# An antibody Fv against an archaeal HxlR-type helix-turn-helix protein

The target is an archaeal protein containing an HxlR-type helix-turn-helix domain. The binder is an antibody Fv, with its heavy chain (HC) and light chain (LC) each numbered sequentially.

Target sequence: MTIQPKNKERINDFSDLNKFFQNKHIILVFISRRNKDGYFFVVNDIVDEFELKLKYAQKLVKELECEKSIKKGIKIEKNRGYHVTYTLTETAKTELKNIARIIENSL

Starting design: VH: QVQLQQPGAELVKPGASVKLSCKASGYTFTSYWMNWVKQRPGQGLEWIGNIWPGSGNTNYNERFKSKATLTVDTSSSTAYMQLSSLTSDDSAVYYCARGSFDDMKIDYWGQGTLVTVSA VL: EIVMTQAAPSVPVTPGESVSISCRSSKSLESDYVELLNYWFLQRPGQSPQLLIYRLSERHSGVPDRFSGSGSGTAFTLRISRVEAEDVGVYYCLQTLQLPFTFGAGTKLELK

Here is the predicted structure of the unmutated complex.
């Protein structure tokens, strides 16, 4: 299943990732961008940003949590309820930075 | 060294507005939450809200949503809180305080601005 | 909204002795996979608050090891061994598990 952003203006960023990375890793980068910009990430943000069904988004988030790439964070009130948010673990941040360095050094 | 500088006092009239400032130095301003906290004389601490300076994203305590407006000027590393329609209940010390993104480790505080609302 | 309750408004202590300050939350601060999000601050007379303990039991940089935090689920304790004159002030607990963040009402530490 190929993940595609709903906003065509950003299609190049995530389309490039689609060429090389699995869907869960694309979602990890999306979570990282949300976190960097000071936005709490909830699973529904995936549905709002991408053409994905909620169940599949939940599966990807569970996989990332089980791998310890993300962790639960501060709960926020959204749509008349409190939702669990997620942030990248320090391990995942380090791994992503290292991967970026490896790729850059190989060009 | 991290510093958050606030003016010491503001005297304002009921019904007016005031804009409180918090100038940050010694760290990357756009990479930490700026929290605002109220303390009435002889009373405890109330969290008003926070802002992420890198994006302008805000979170407000519902009790303050119609009272406070949080903004930043990243070029001067300064956070602002505007308090509107002031009443005597708004007389308090207002602190700015830096917080980490993930868990809100609030590790550095300004000295506070005493706002006095008096006719 | 999570209510943080510090039942004791003040605690007298003899210098050199140990004291415990209690805080309770109306909801468990335990996340499924993360540490308890309870924090302790000290506000000395005429000063702004300062961080003592973060994430239940971690001491902030420069905080003496005579300060320690502990607790579970909804019950939290700040322990101060060998209390000194500079420890006088008001101690606040905080939760950051969910918005809005909420403080306890404070417990004033007084020397006898």

Every structure and effect described here comes from computational prediction, and none is measured.

In the starting model, the HC covers the end of a target helix and the loop that follows, from N35 to F40. HC W33 lies against target G38 and F40, while HC W52, S55 and N57 hydrogen-bond to the backbone of this stretch. In CDR-H3, HC F101 rests on target N35, G38 and T87, and HC D102 forms a salt bridge with target K71.

The LC follows a target strand. LC D32 pairs with target K72, LC L97 and L99 make backbone hydrogen bonds with target K75, and LC Q98 lies against target K75 and Y82. Each step is compared with the baseline, the best design up to that point.

## The CDR3 loops

Step 1 combines HC F101L + LC P100W, and the modelled interface deteriorates sharply. The phenylalanine sits against target N35, G38 and T87, whereas the proline only grazes target Y82. The variant cannot be placed reliably, so its contacts are unknown. Losing a flat ring or replacing a loop-stiffening proline with a bulky residue could each be responsible.

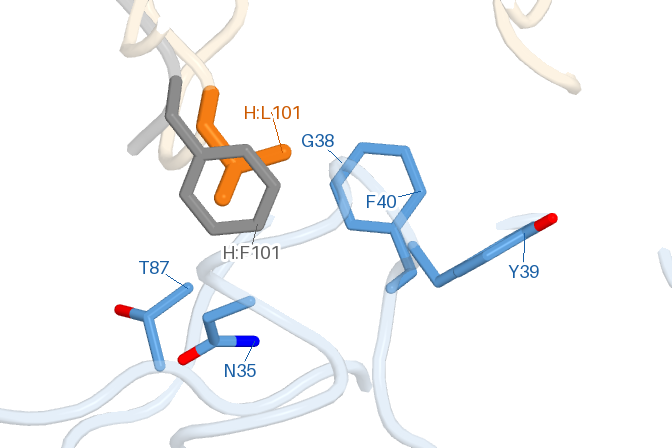
HC F101L beside target N35, G38, Y39, F40 and T87, with the old side chain in gray, the new one in orange and target residues in blue. Here and below, any dashes link polar atoms that lie close in one sampled model; the discussion ignores those that don't recur across predictions.

Step 2 makes LC F101L, and predicted binding improves. The leucine keeps only a faint contact with target I74, where the ring sat firmly. However, LC L99 now reaches I74, and HC F101 gains target F40. The smaller side chain may let its neighbors settle closer to the target. This mutation enters the baseline.

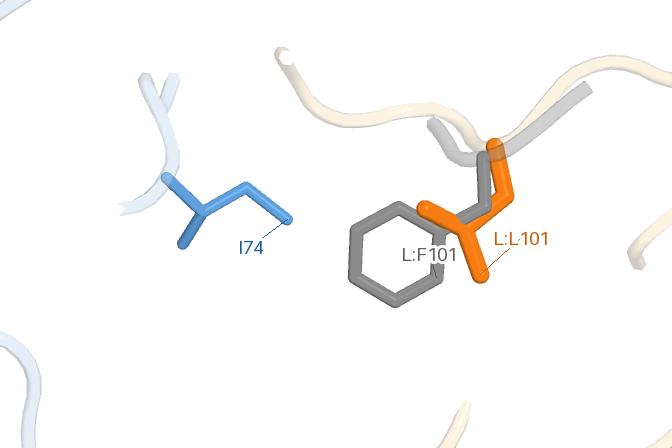
LC F101L beside target I74.

In step 3, HC F101T is strongly disfavored by the calculation. The baseline ring spans target N35, G38, Y39, F40 and T87, and with threonine the binding mode becomes uncertain. A short, polar side chain probably cannot cover this broad patch. Because the mutation stands alone, it points directly to the importance of HC F101.

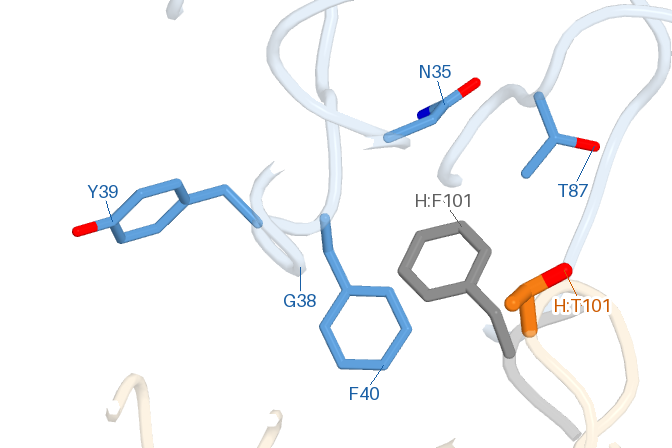
HC F101T with target N35, G38, Y39, F40 and T87.

## CDR-H2 and the CDR-L3 strand contact

With HC S55L + LC Q98E in step 4, predicted affinity is much lower. The serine hydrogen-bonds to the backbone of target D37 and touches Y39, while the glutamine lies against target K75 and Y82. Leucine has no hydroxyl for that bond, and glutamate adds a charge. No dependable model of the complex emerges, and the two effects cannot be separated.

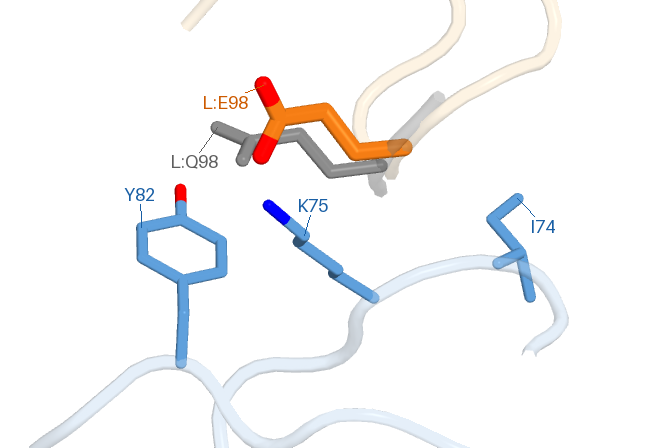
LC Q98E near target I74, K75 and Y82.

Step 5 tests LC Q98D alone, which is computed to be very unfavorable. An acid might seem a natural partner for target K75, yet the glutamine's contacts with K75 and Y82 give way to an unresolved placement. Both acidic replacements occur in poorly ranked variants, suggesting that this partly aromatic site prefers a neutral amide.

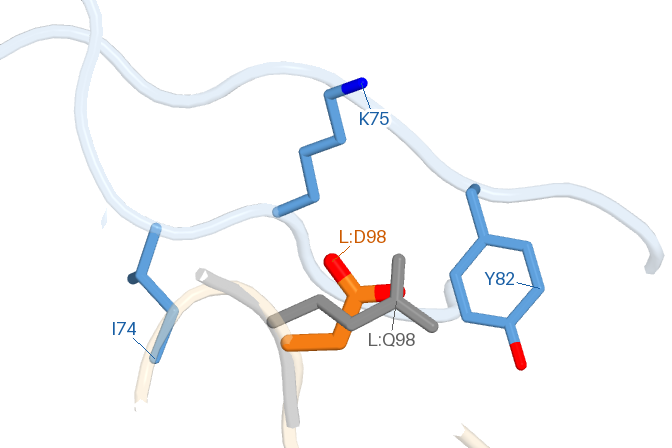
LC Q98D near target I74, K75 and Y82.

Step 6 introduces HC W52Y, and predicted binding is greatly reduced. The tryptophan covers target D37 and G38, while the tyrosine variant has no well-defined position on the target. Glycine leaves the backbone exposed, and the broad indole probably covers that flat surface better than a smaller ring.

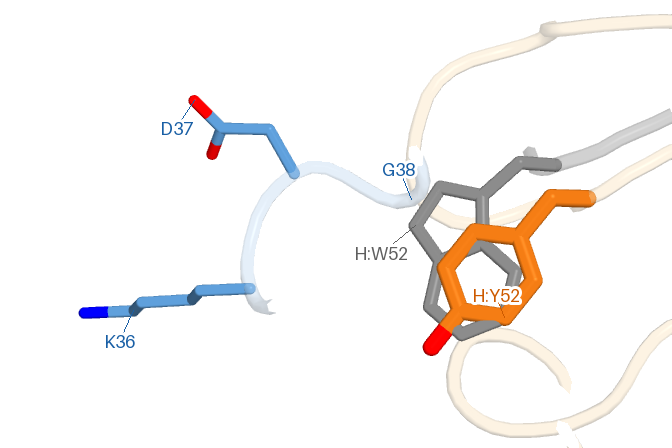
HC W52Y with target K36, D37 and G38.

The calculation heavily disfavors step 7, LC L97F + LC L99N. Both leucines bond to target K75 through their backbones, and LC L99 also contacts target I74 and I76 and hydrogen-bonds through its backbone to Y82. The variant's arrangement is uncertain. Asparagine is a plausible liability beside the isoleucines, although the phenylalanine may contribute.

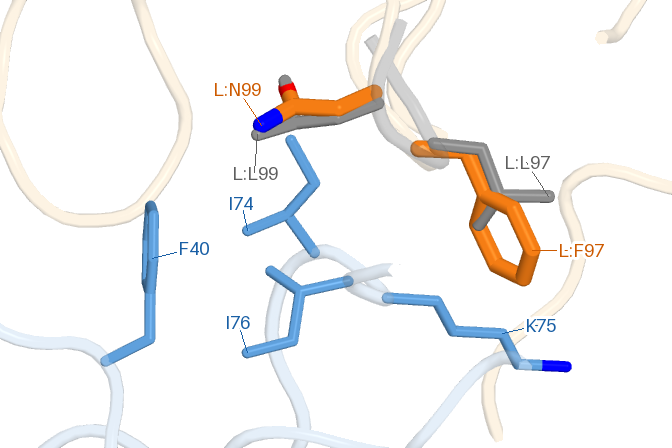
LC L97F and LC L99N with target F40, I74, K75 and I76.

## Around the CDR-H3 salt bridge

For step 8, HC D102Y + LC P100Y, the modelled interface deteriorates severely. Tyrosine removes the aspartate's potential repulsion with target E90, but also the charge that pairs with target K71. LC P100, with its marginal contact to target Y82, again becomes a large aromatic. Without a trustworthy placement, either change remains a possible cause.

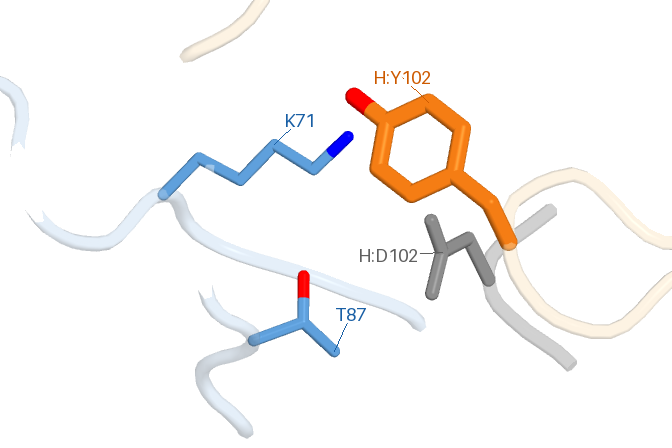
HC D102Y near target K71 and T87, with the variant laid onto the earlier design's pose.

Step 9, HC N59W + HC D102K, gives a far lower predicted affinity. The asparagine only brushes target F40, and the model cannot establish whether tryptophan adds contact, since the complex is poorly defined. Lysine could complement target E90 but would repel K71. Together with step 8, this suggests that the salt bridge matters, though neither step isolates it.

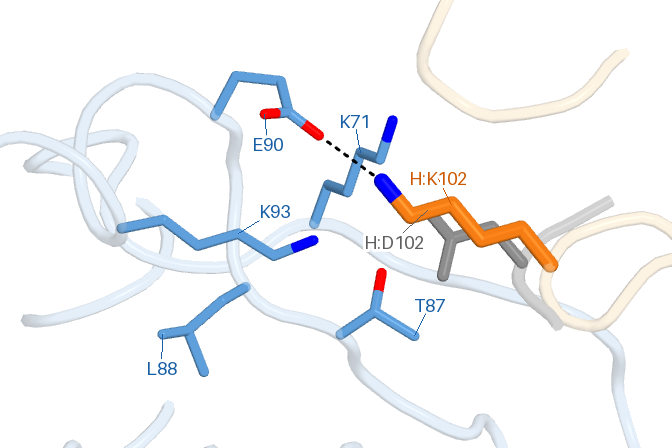
HC D102K with target K71, T87, L88, E90 and K93.

## The target strand and the surface around F40

Step 10 brings in LC L37F + LC L97Y, and the pair is computed to be favorable. LC L37 has no consistent target contact, whereas phenylalanine reaches target G73. LC Y97 preserves the backbone bond to target K75 and adds both packing and further hydrogen bonding with it. Nearby, LC Y33 gains contact with target K72, while LC D32 loses its packing there. Aromatic rings plausibly suit the exposed glycine and the lysine's long aliphatic stem, but the credit cannot be divided. Both mutations join the baseline.

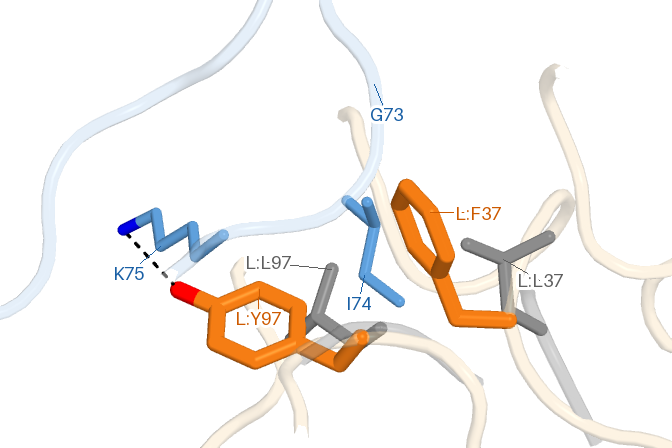
LC L37F and LC L97Y along target G73, I74 and K75.

Predicted affinity is higher after step 11, HC W33F + LC T96A. The phenylalanine keeps the tryptophan's contact with target F40 and gives up G38. Position 96 of the LC skims target I74 both before and after, and LC D32 regains its packing against target K72. Smaller side chains may ease the fit, though the contacts do not clearly explain the gain. Both are carried forward.

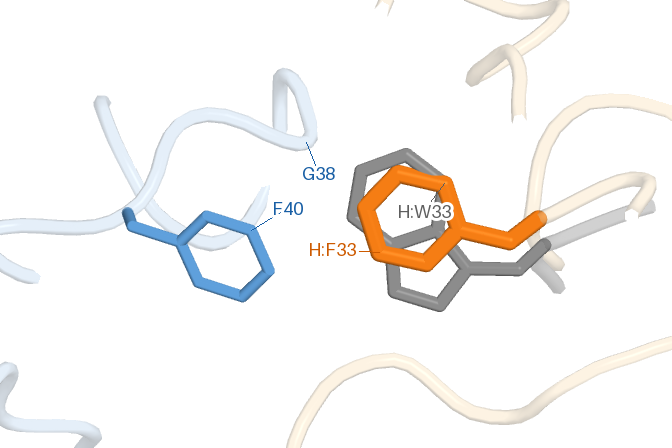
HC W33F beside target G38 and F40.

In step 12, HC F33Y + LC Y97L reduces predicted binding substantially. HC Y33 retains target F40 and adds a hydrogen bond to the G38 backbone, and LC L99 also reaches F40. LC L97 keeps its backbone bond and packing with target K75 but loses the tyrosine's extra hydrogen bond. That loss, or the cost of burying a hydroxyl at HC 33, may outweigh the new contacts.

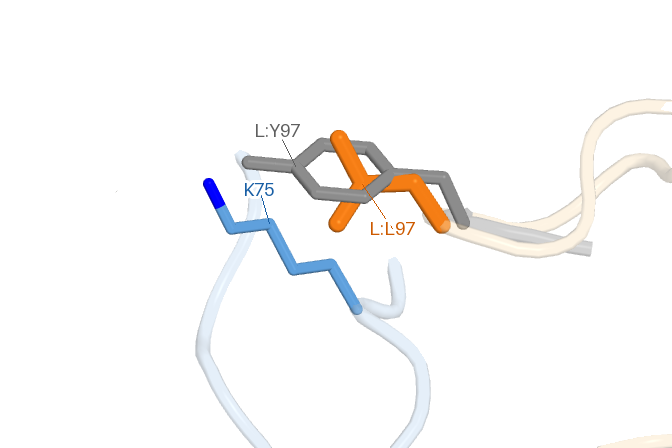
LC Y97L beside target K75.

Step 13, LC A96L + LC L99H, is disfavored by the calculation, and the baseline stands. The leucine at LC 96 stays at the fringe of target I74. Histidine preserves the contacts of LC L99 with target I74, K75, I76 and Y82 and adds F40. The contacts alone do not explain the decline, but a polar ring among hydrophobic residues or crowding at LC 96 could.

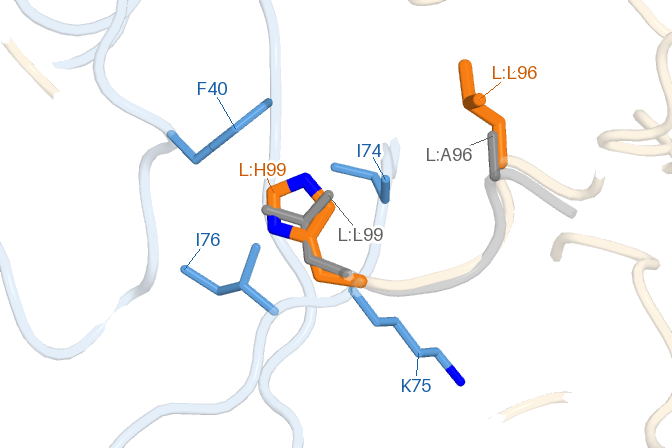
LC A96L and LC L99H with target F40, I74, K75 and I76.

## The heavy chain at the target's helix and loop

Step 14 pairs HC N57K + HC F101W, and the modelled interface deteriorates markedly. The asparagine hydrogen-bonds to the backbone of target G38 and lies against Y39, a geometry that a long lysine may not reproduce. Tryptophan may be too large for the phenylalanine's site between target N35, F40 and T87. Both explanations are tentative, as the variant has no reliable binding mode.

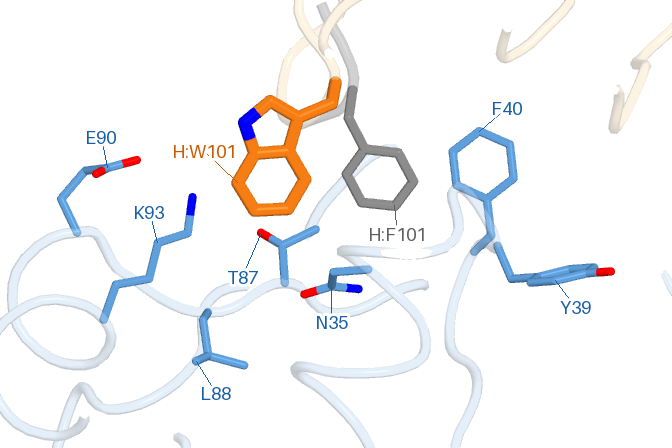
HC F101W with target N35, Y39, F40, T87, L88, E90 and K93.

Step 15, HC F33R + HC F101Y, is computed to be highly unfavorable. Arginine keeps the contact with target F40 and bonds to the G38 backbone. Tyrosine hydrogen-bonds to target N35, including its backbone, and still touches N35 and T87, but loses G38, Y39 and F40. LC L99 gains target F40, while LC D32 loses its packing on K72. As in step 12, the new polar contacts may not repay the cost of burying polar groups.

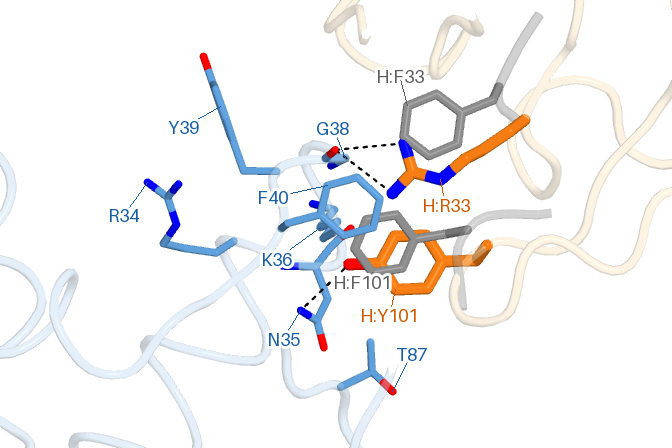
HC F33R and HC F101Y with target R34, N35, K36, G38, Y39, F40 and T87.

## The resulting interface

The best design is the one from step 11, carrying HC W33F + LC L37F + LC T96A + LC L97Y + LC F101L. Its interface is confidently modelled, and its predicted binding is greatly improved over the start.

Final design: VH: QVQLQQPGAELVKPGASVKLSCKASGYTFTSYFMNWVKQRPGQGLEWIGNIWPGSGNTNYNERFKSKATLTVDTSSSTAYMQLSSLTSDDSAVYYCARGSFDDMKIDYWGQGTLVTVSA VL: EIVMTQAAPSVPVTPGESVSISCRSSKSLESDYVELFNYWFLQRPGQSPQLLIYRLSERHSGVPDRFSGSGSGTAFTLRISRVEAEDVGVYYCLQAYQLPLTFGAGTKLELK

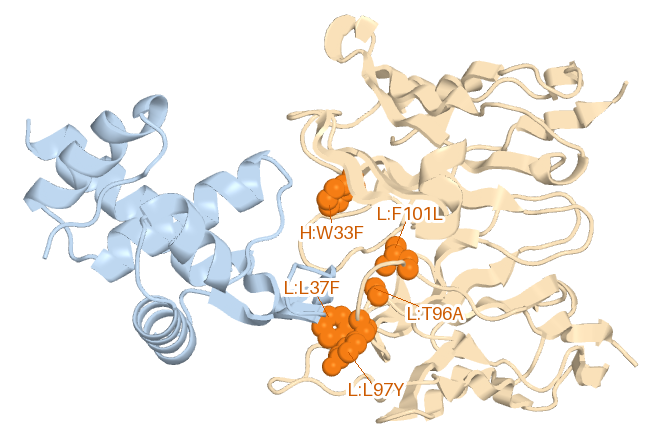
The whole final complex, with the target in pale blue, the binder in pale orange and the side chains that differ from the start as orange spheres.

The predictions favor a binder that covers the target's N35–F40 stretch with aromatic rings while pairing with its strand at K75. On the HC, this means phenylalanine at 101, tryptophan at 52 and phenylalanine at 33. HC S55 and N57 supply short polar groups for the target backbone, and HC D102 supplies an acid for target K71, although their support comes only from paired mutations.

On the LC, the favored combination has D32 and Y33 at target K72, F37 over G73, Y97 and a neutral Q98 at K75, and a hydrophobic L99 against I74 and I76. Alanine at LC 96 and leucine at LC 101 appear to leave useful room.

The calculations argue most directly against threonine at HC 101, tyrosine at HC 52 and aspartate at LC 98. Paired mutations also caution against other replacements of HC F101, loss of the acid at HC 102, tyrosine or arginine at HC 33, polar residues at LC 99, and large aromatics in place of LC P100. On this surface, an added hydrogen bond or contact does not by itself imply higher predicted affinity.